# Substitutions in a nanobody against a polymerase beta nucleotidyltransferase domain

The starting design was a 120-residue nanobody set against a largely helical surface of a polymerase beta nucleotidyltransferase domain-containing protein from Pseudomonadota. All structures and binding outcomes here come from computation, not measurement.

Target sequence: MELQLVRDVFESEPDLELAILIGSRQRGTATPASDWDFAIQWARYLGFAETLAATERLRHRLAKGLDVAPARIDLIDLAAARLAIRAVVAEEGRLLKGDGTRAWSHFLTRTWRELEDWAWESEHAA

Starting nanobody: EVQLVESGGGLVQAGGSLRLSCAASGFTVSGKSATWYRQAPGKEREWVAAIYGRGYTTYADSVKGRFTISRDNSKNTVYLQMNSLKPEDTAVYYCNVITVGSSLELEGYWGQGTQVTVSS

Backbone model:
């Protein structure tokens, strides 16, 4: 039920390309008190200010649908996320929006390529 | 203690098959990306195949259709099935696994390698 509400909110956001569940709720270790952690990707045509506004609107819409305080919703913008966070999303994230588009496969491919580069550089940096 | 141990290498005639194993201890391979590399004498280490946490696999062009990477979570082991082996596949094969620590830092683990020799 809760996950379907979340999917419906994400599907109603026309500029949202990807939405991925991560954290304790994806791992199956959540309690009712646990935060909701999502990774998101907005369409590239949105500018920085529009992205900030859209993210705050989305946070409040999710909070309203889930009947929790907005502070309980953590949204991670993949465009600004560090590699380690992107790796977690790629490895264990549950895709809630973006299935059937190339956005998800492009994100995965870029992230894996960067991880391979990182491992190679770390081995040879000593 | 974290370890990766490769095994299954050996001497085989061209056209033969080998299955390499990369056994992990101290962490789980489930949900992690794992990569096989190989290095022939005097050459740089070459990427061969990867399996990602979601089960996607990718292969170097030189091994597509001949090699298959897989993961068995119950044995905490990653495999590389190598079929139709050629002399140019001769190399030391290394397994690499990348994890994310509790502090959200990347950690890379490498095994010591296992020798594969393909005679013509």
């Amino acid at each position: 039920m809760e996950l379907q509400l979340v999917r419906d909110v994400f599907e109603s956001e026309p500029d949202l390309e990807l939405a991925i569940l991560i954290g304790s709720r994806q791992r199956g270790t959540a309690t009712p008190a646990s935060d909701w952690d999502f990774a998101i990707q907005w369409a590239r045509y949105l500018g920085f200010a529009e992205t900030l506004a859209a993210t705050e609107r989305l946070r409040h819409r999710l909070a309203k649908g889930l009947d929790v305080a907005p502070a309980r919703i953590d949204l991670i913008d993949l465009a600004a996320a560090r590699l380690a966070i992107r790796a977690v999303v790629a490895e264990e994230g549950r895709l809630l929006k973006g299935d059937g588009t190339r956005a998800w496969s492009h994100f995965l491919t870029r992230t894996w390529r960067e991880l391979e580069d990182w491992a190679w550089e770390s081995e040879h940096a000593a | 203690e974290v370890q990766l141990v490769e095994s299954g290498g050996g001497l085989v005639q061209a056209g033969g098959s080998l299955r390499l194993s990369c056994a992990a201890s101290g962490f789980t391979v489930s949900g992690k990306s794992a990569t096989w590399y190989r290095q022939a004498p005097g050459k740089e280490r070459e990427w061969v195949a990867a399996i990602y946490g979601r089960g996607y696999t990718t292969y170097a062009d030189s091994v597509k259709g001949r090699f298959t990477i897989s993961r068995d979570n119950s044995k905490n082991t990653v495999y590389l099935q190598m079929n139709s082996l050629k002399p140019e596949d001769t190399a030391v094969y290394y397994c690499n696994v990348i994890t994310v620590g509790s502090s959200l830092e990347l950690e890379g683990y490498w095994g010591q390698g296992t020798q594969v020799t393909v005679s013509s």

Residues are numbered sequentially along each chain, without an antibody numbering scheme.

The nanobody's Ser33 (CDR1) and Tyr52 (CDR2) lay against target Trp112, while Tyr52 and framework Trp47 hydrogen-bonded to target Glu116. Arg54 in CDR2 reached target Gly93, Trp104 and Leu108. In CDR3, Ile98, Val100 and Leu106 covered a nonpolar patch formed by target Leu83, Ala84, Val88, Leu115, Trp118 and Ala119. Framework Arg45 and Trp110 met target Ala119, Trp120 and Glu123.

Each round made nanobody substitutions in the baseline, meaning the best design up to that point.

## Round 1: Arg54Tyr/Ile98Gln

Arg54 hydrogen-bonded to the backbone of target Gly93 and leaned on Trp104 and Leu108, while Ile98 rested on target Leu115 and Ala119. The variant was predicted to bind far more weakly than the baseline. No reliable pose emerged. Losing the arginine or placing a polar amide on a nonpolar patch could each have been responsible.

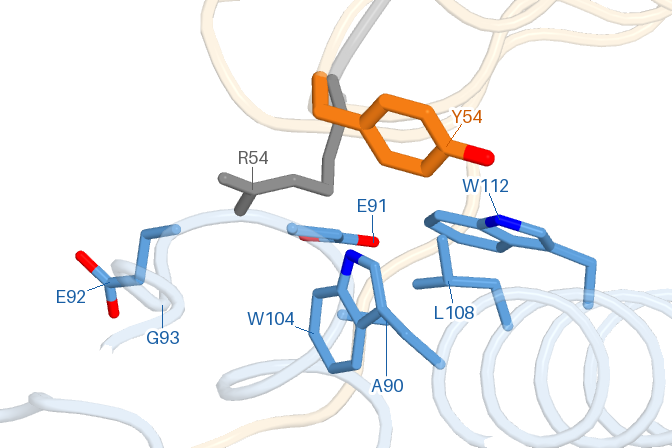
Arg54Tyr, overlaid on the earlier design's pose near target Gly93, Trp104 and Leu108, with the old side chain gray, the new one orange and target residues blue. The close-ups each come from a single predicted structure, whose polar contacts are dashed; only those that persist from model to model count as bonds in the text.

## Round 2: Gly53Val

Gly53 in CDR2 only grazed target Glu91. With valine there, the modelled interaction was strongly disfavoured. The complex could not be placed with confidence. Valine may have crowded the target or resisted a loop shape that glycine adopts easily.

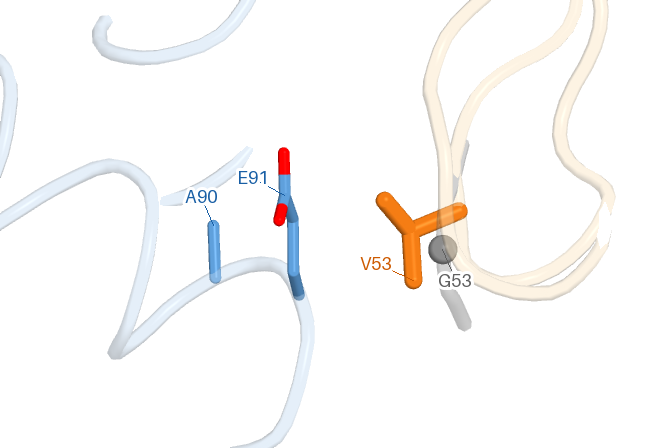
Gly53Val beside target Ala90 and Glu91.

## Round 3: Arg54Pro

Proline replaced the arginine that spanned target Gly93, Trp104 and Leu108. The variant was expected to lose affinity. Its pose was uncertain, but proline cannot donate a hydrogen bond and restricts the backbone, and either may have mattered.

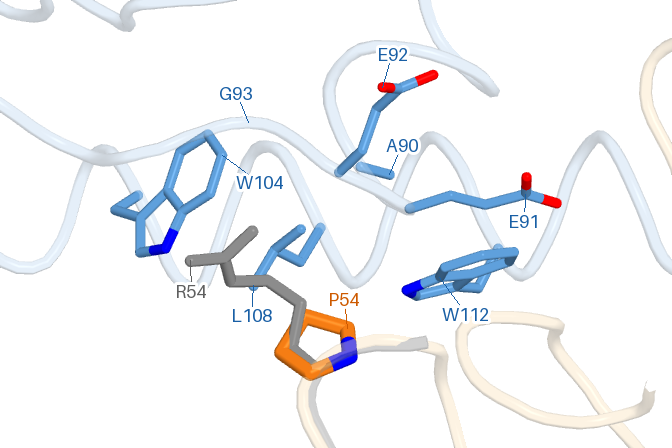
Arg54Pro near target Gly93, Trp104 and Leu108.

## Round 4: Arg54Lys

Lysine kept a positive charge where Arg54 bonded to the target's Gly93 backbone. The predicted interaction was greatly weakened. Again no dependable pose was found. Charge alone seemed insufficient, perhaps because arginine's flat guanidinium group offers a spread of hydrogen-bond donors that lysine lacks.

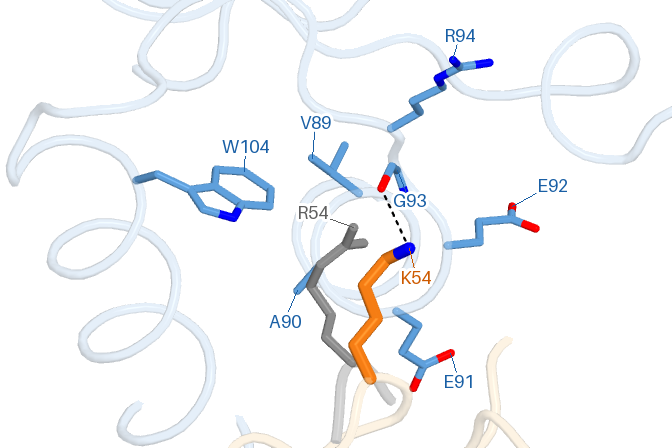
Arg54Lys near target Val89 to Arg94 and Trp104.

## Round 5: Tyr56Val

Tyr56 in CDR2 had no consistent contact with the target. With valine in its place, the nanobody was predicted to bind better. Val56 settled against target Trp112, probably adding nonpolar contact with the indole ring. This variant became the baseline.

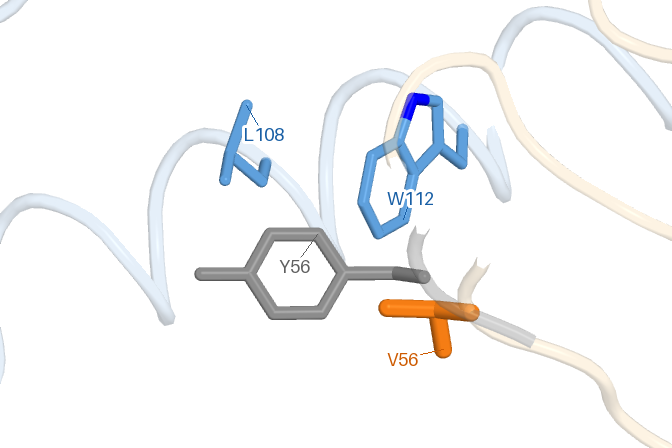
Tyr56Val beside target Leu108 and Trp112.

## Round 6: Ser33Arg/Ser103Gly

In this baseline Ser33 only brushed target Trp112 and Leu115, and Ser103 in CDR3 made no lasting contact. Computed affinity after the pair stood above the baseline's.

Arg33 formed a salt bridge with target Glu116, and nanobody Thr35 gained a hydrogen bond to the same carboxylate. Val100 picked up target Ala84, while Arg45 left Trp120. The salt bridge is an attractive explanation, but Gly103, though still clear of the target, could have altered its loop. Both substitutions were carried forward.

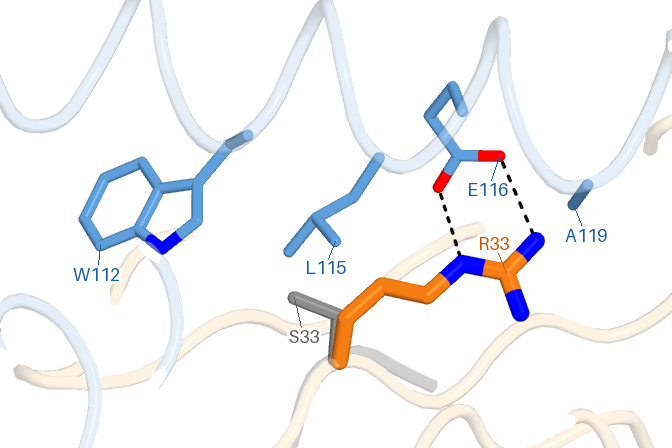
Ser33Arg near target Trp112, Leu115, Glu116 and Ala119.

## Round 7: Arg33Thr/Val56Phe

Arg33 was paired with target Glu116, and Val56 sat on target Trp112. The variant was predicted to bind more weakly than the baseline. Phe56 still met Trp112, but Thr33 only skimmed the target, and Val100 lost Ala84. The missing salt bridge was a likely cost, although the bulkier residue at 56 may have shared the blame.

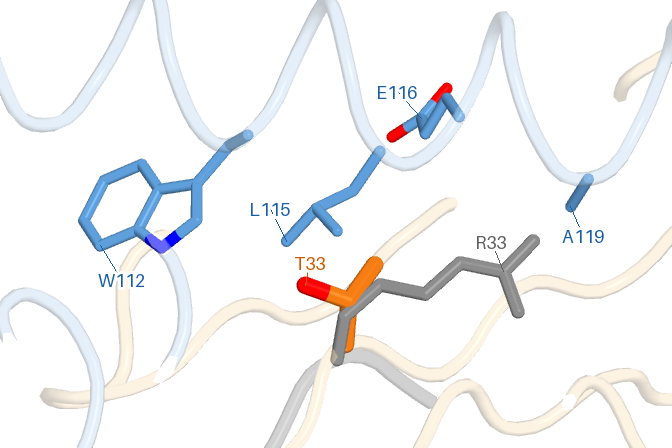
Arg33Thr near target Trp112, Leu115 and Glu116.

## Round 8: Val56Met/Ile98Val

Val56 touched target Trp112, and Ile98 now spanned target Leu115, Trp118 and Ala119. Under this pair, the computed interaction was heavily disfavoured.

Met56 stayed on Trp112, whereas Val98 kept only Trp118. Contacts around target Glu116 rearranged, and a salt bridge from nanobody Lys32 to target Glu91 disappeared. The shorter valine may have underfilled the nonpolar patch, but its effect could not be separated from methionine's.

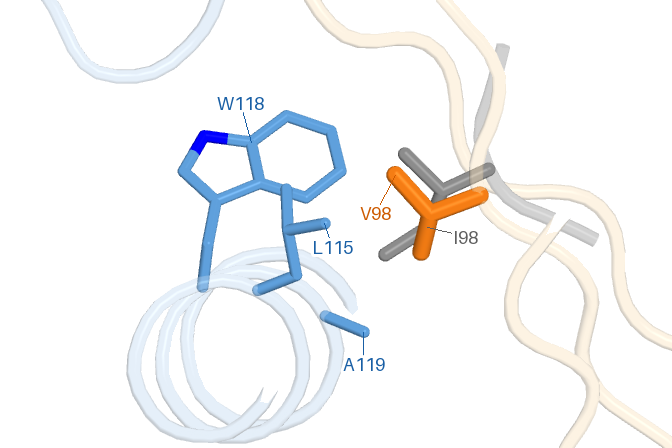
Ile98Val against target Leu115, Trp118 and Ala119.

## Round 9: Gly31Tyr

Gly31 in CDR1 made only glancing contact with target Glu91. The tyrosine variant was expected to keep roughly the baseline's affinity. Tyr31 lay against Glu91 while Lys32 lost its salt bridge there, so gain and loss may have cancelled. The baseline kept its glycine.

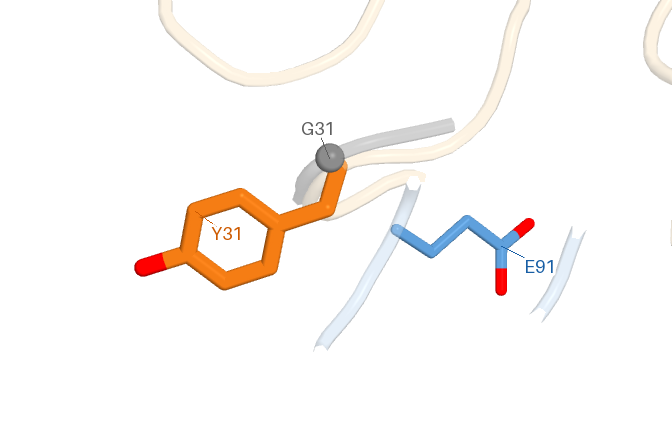
Gly31Tyr beside target Glu91.

## Round 10: Arg54Trp/Val100Tyr

Arg54 bonded to the backbone of target Ala90 and Gly93 and touched Leu108, while Val100 sat on target Ala84 and Val88. The modelled interaction was severely weakened. No trustworthy pose remained. Tryptophan probably could not reproduce arginine's hydrogen bonds, and tyrosine may have been too large for the valine's site.

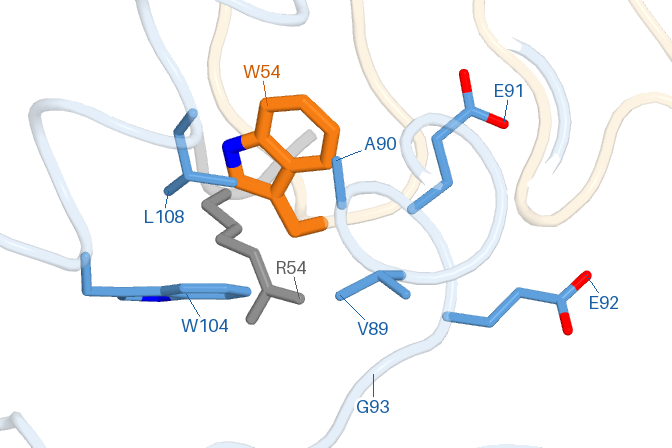
Arg54Trp near target Ala90, Gly93, Trp104 and Leu108.

## Round 11: Arg33Tyr

This substitution alone replaced the arginine paired with target Glu116. The nanobody was predicted to bind far worse. Tyr33 rested on target Leu115 instead, Thr35 lost its hydrogen bond to Glu116, and Tyr52 lost its packing there. Arg45 gained contact with target Glu123. Together with round 7, this suggested that Arg33 supported a polar network that a neutral side chain could not maintain.

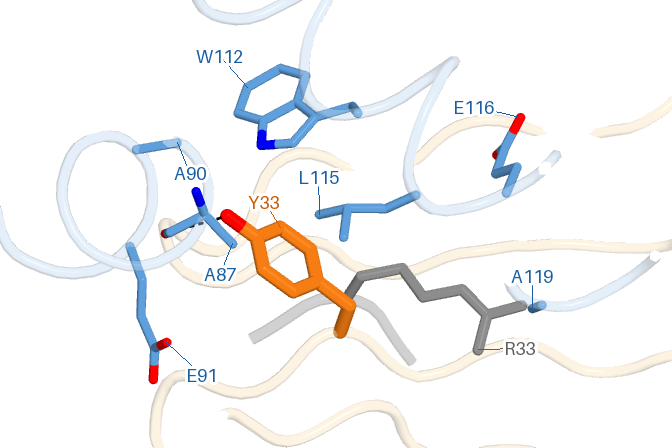
Arg33Tyr near target Trp112, Leu115 and Glu116.

## Round 12: Val100Ile

Val100 nestled against target Ala84 and Val88. Predicted affinity with isoleucine fell below the baseline's. Ile100 kept Val88 but traded Ala84 for Ala87, and the salt bridge between nanobody Lys32 and target Glu91 was lost. Even one extra carbon may have disturbed a close fit against this helix.

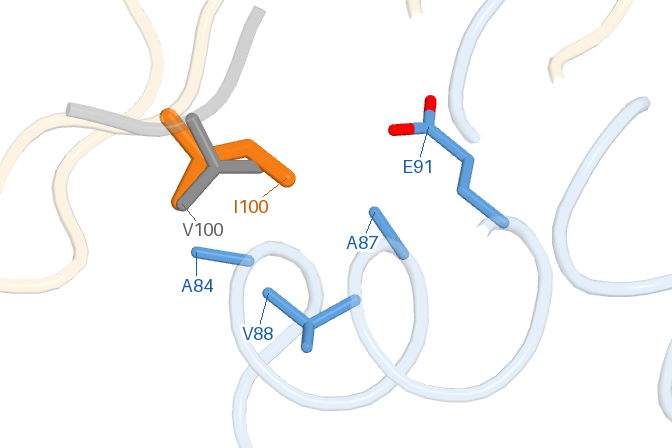
Val100Ile against target Ala84, Ala87 and Val88.

## Round 13: Gly31Ser

Serine replaced the glycine that lightly touched target Glu91. The variant was predicted to bind more strongly, and it became the baseline. Ser31 packed against Glu91, Arg45 reached target Glu123, and Lys32 lost its salt bridge. Tyrosine had made the same exchange at Glu91 without a gain, so these contacts do not fully explain the result. A small side chain may simply have fitted more easily.

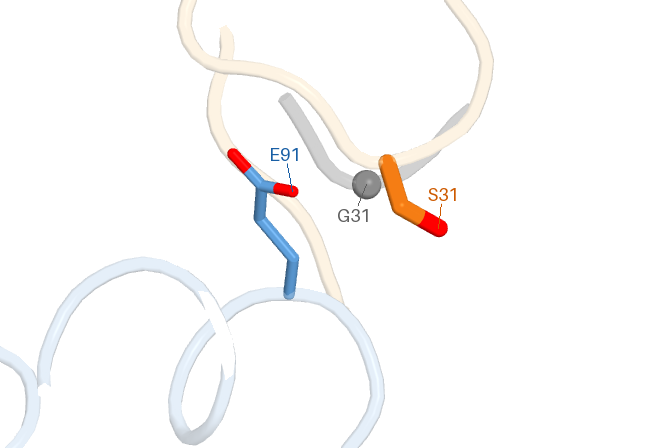
Gly31Ser beside target Glu91.

## Round 14: Ile98Tyr

Ile98 covered target Leu115, Trp118 and Ala119. With tyrosine there, the modelled interaction was strongly disfavoured.

Tyr98 left Ala119, reached target Ala87 and hydrogen-bonded to Glu91. Nanobody Lys32 and Arg33 also made new polar contacts, with target Glu92 and Glu91. However, Trp47 lost its hydrogen bond to Glu116, Arg54 left Leu108 and Ser31 left Glu91. The large ring probably shifted the whole interface, showing that new contacts need not mean a better fit.

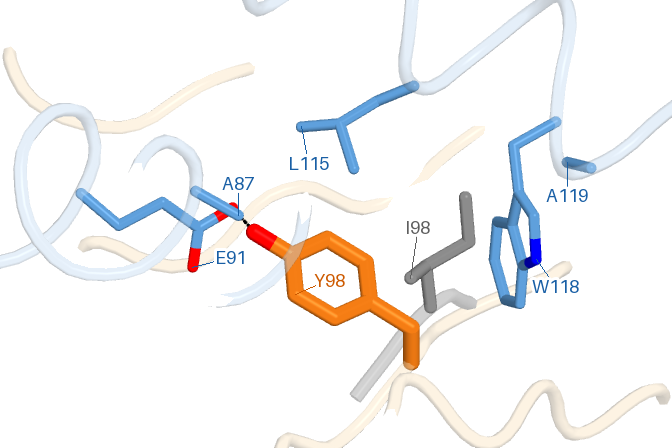
Ile98Tyr among target Ala87, Glu91, Leu115, Trp118 and Ala119.

## Round 15: Arg54Lys

In the current baseline, Arg54 bonded to the backbone of target Val89, Ala90 and Gly93 and lay against Trp104 and Leu108. The lysine variant was expected to lose affinity, though less sharply than in round 4. Lys54 only grazed Ala90, Glu91 and Gly93. Its amine apparently could not replace the guanidinium's hydrogen bonds.

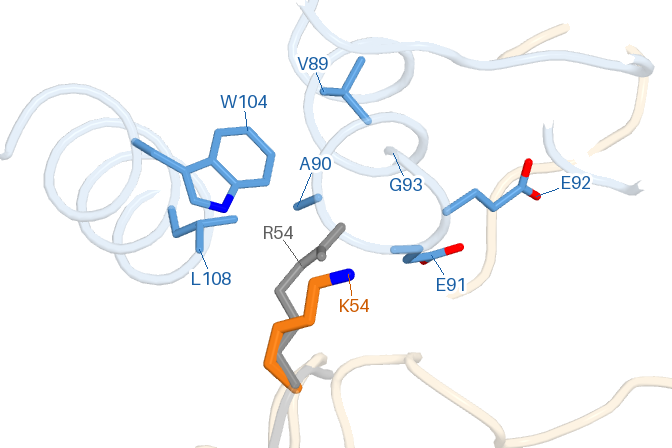
Arg54Lys near target Val89, Ala90, Gly93, Trp104 and Leu108.

## The final design

The best design was the round 13 baseline, carrying Gly31Ser/Ser33Arg/Tyr56Val/Ser103Gly. It was predicted to bind far better than the start, with a confidently modelled interface.

Final nanobody: EVQLVESGGGLVQAGGSLRLSCAASGFTVSSKRATWYRQAPGKEREWVAAIYGRGVTTYADSVKGRFTISRDNSKNTVYLQMNSLKPEDTAVYYCNVITVGSGLELEGYWGQGTQVTVSS

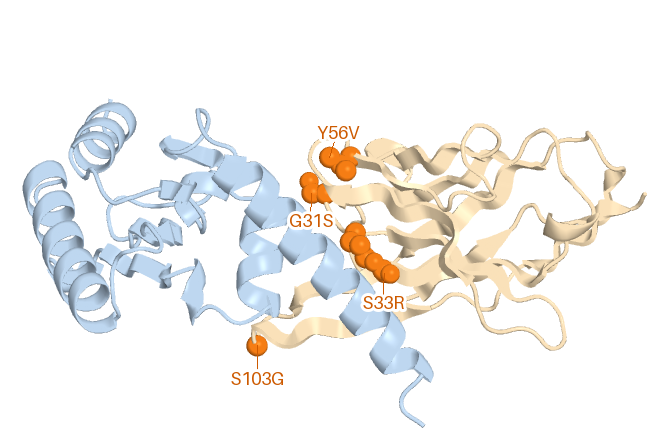
The final complex, with the target pale blue, the nanobody pale orange and side chains that differ from the start as orange spheres.

## What this target wants from a binder

The predictions favoured arginine at two nanobody positions. Arg54 donated hydrogen bonds to the backbone of target Val89, Ala90 and Gly93, and even lysine was a poor substitute. Arg33 paired with target Glu116, supported by Thr35, Trp47 and Tyr52.

On the nonpolar surfaces, the predictions favoured closely fitting aliphatic side chains: Val56 on target Trp112, Val100 on Val88, and Ile98 on Leu115, Trp118 and Ala119. Leu106 also covered this patch, and framework Tyr37, Arg45 and Trp110 met target Trp120 and Glu123, but these positions were never varied. Beside target Glu91, serine did best at position 31 and glycine beat valine at 53.

The predictions argued against replacing either arginine, enlarging positions 53, 98 or 100, and trading the network around target Glu116 for new contacts elsewhere.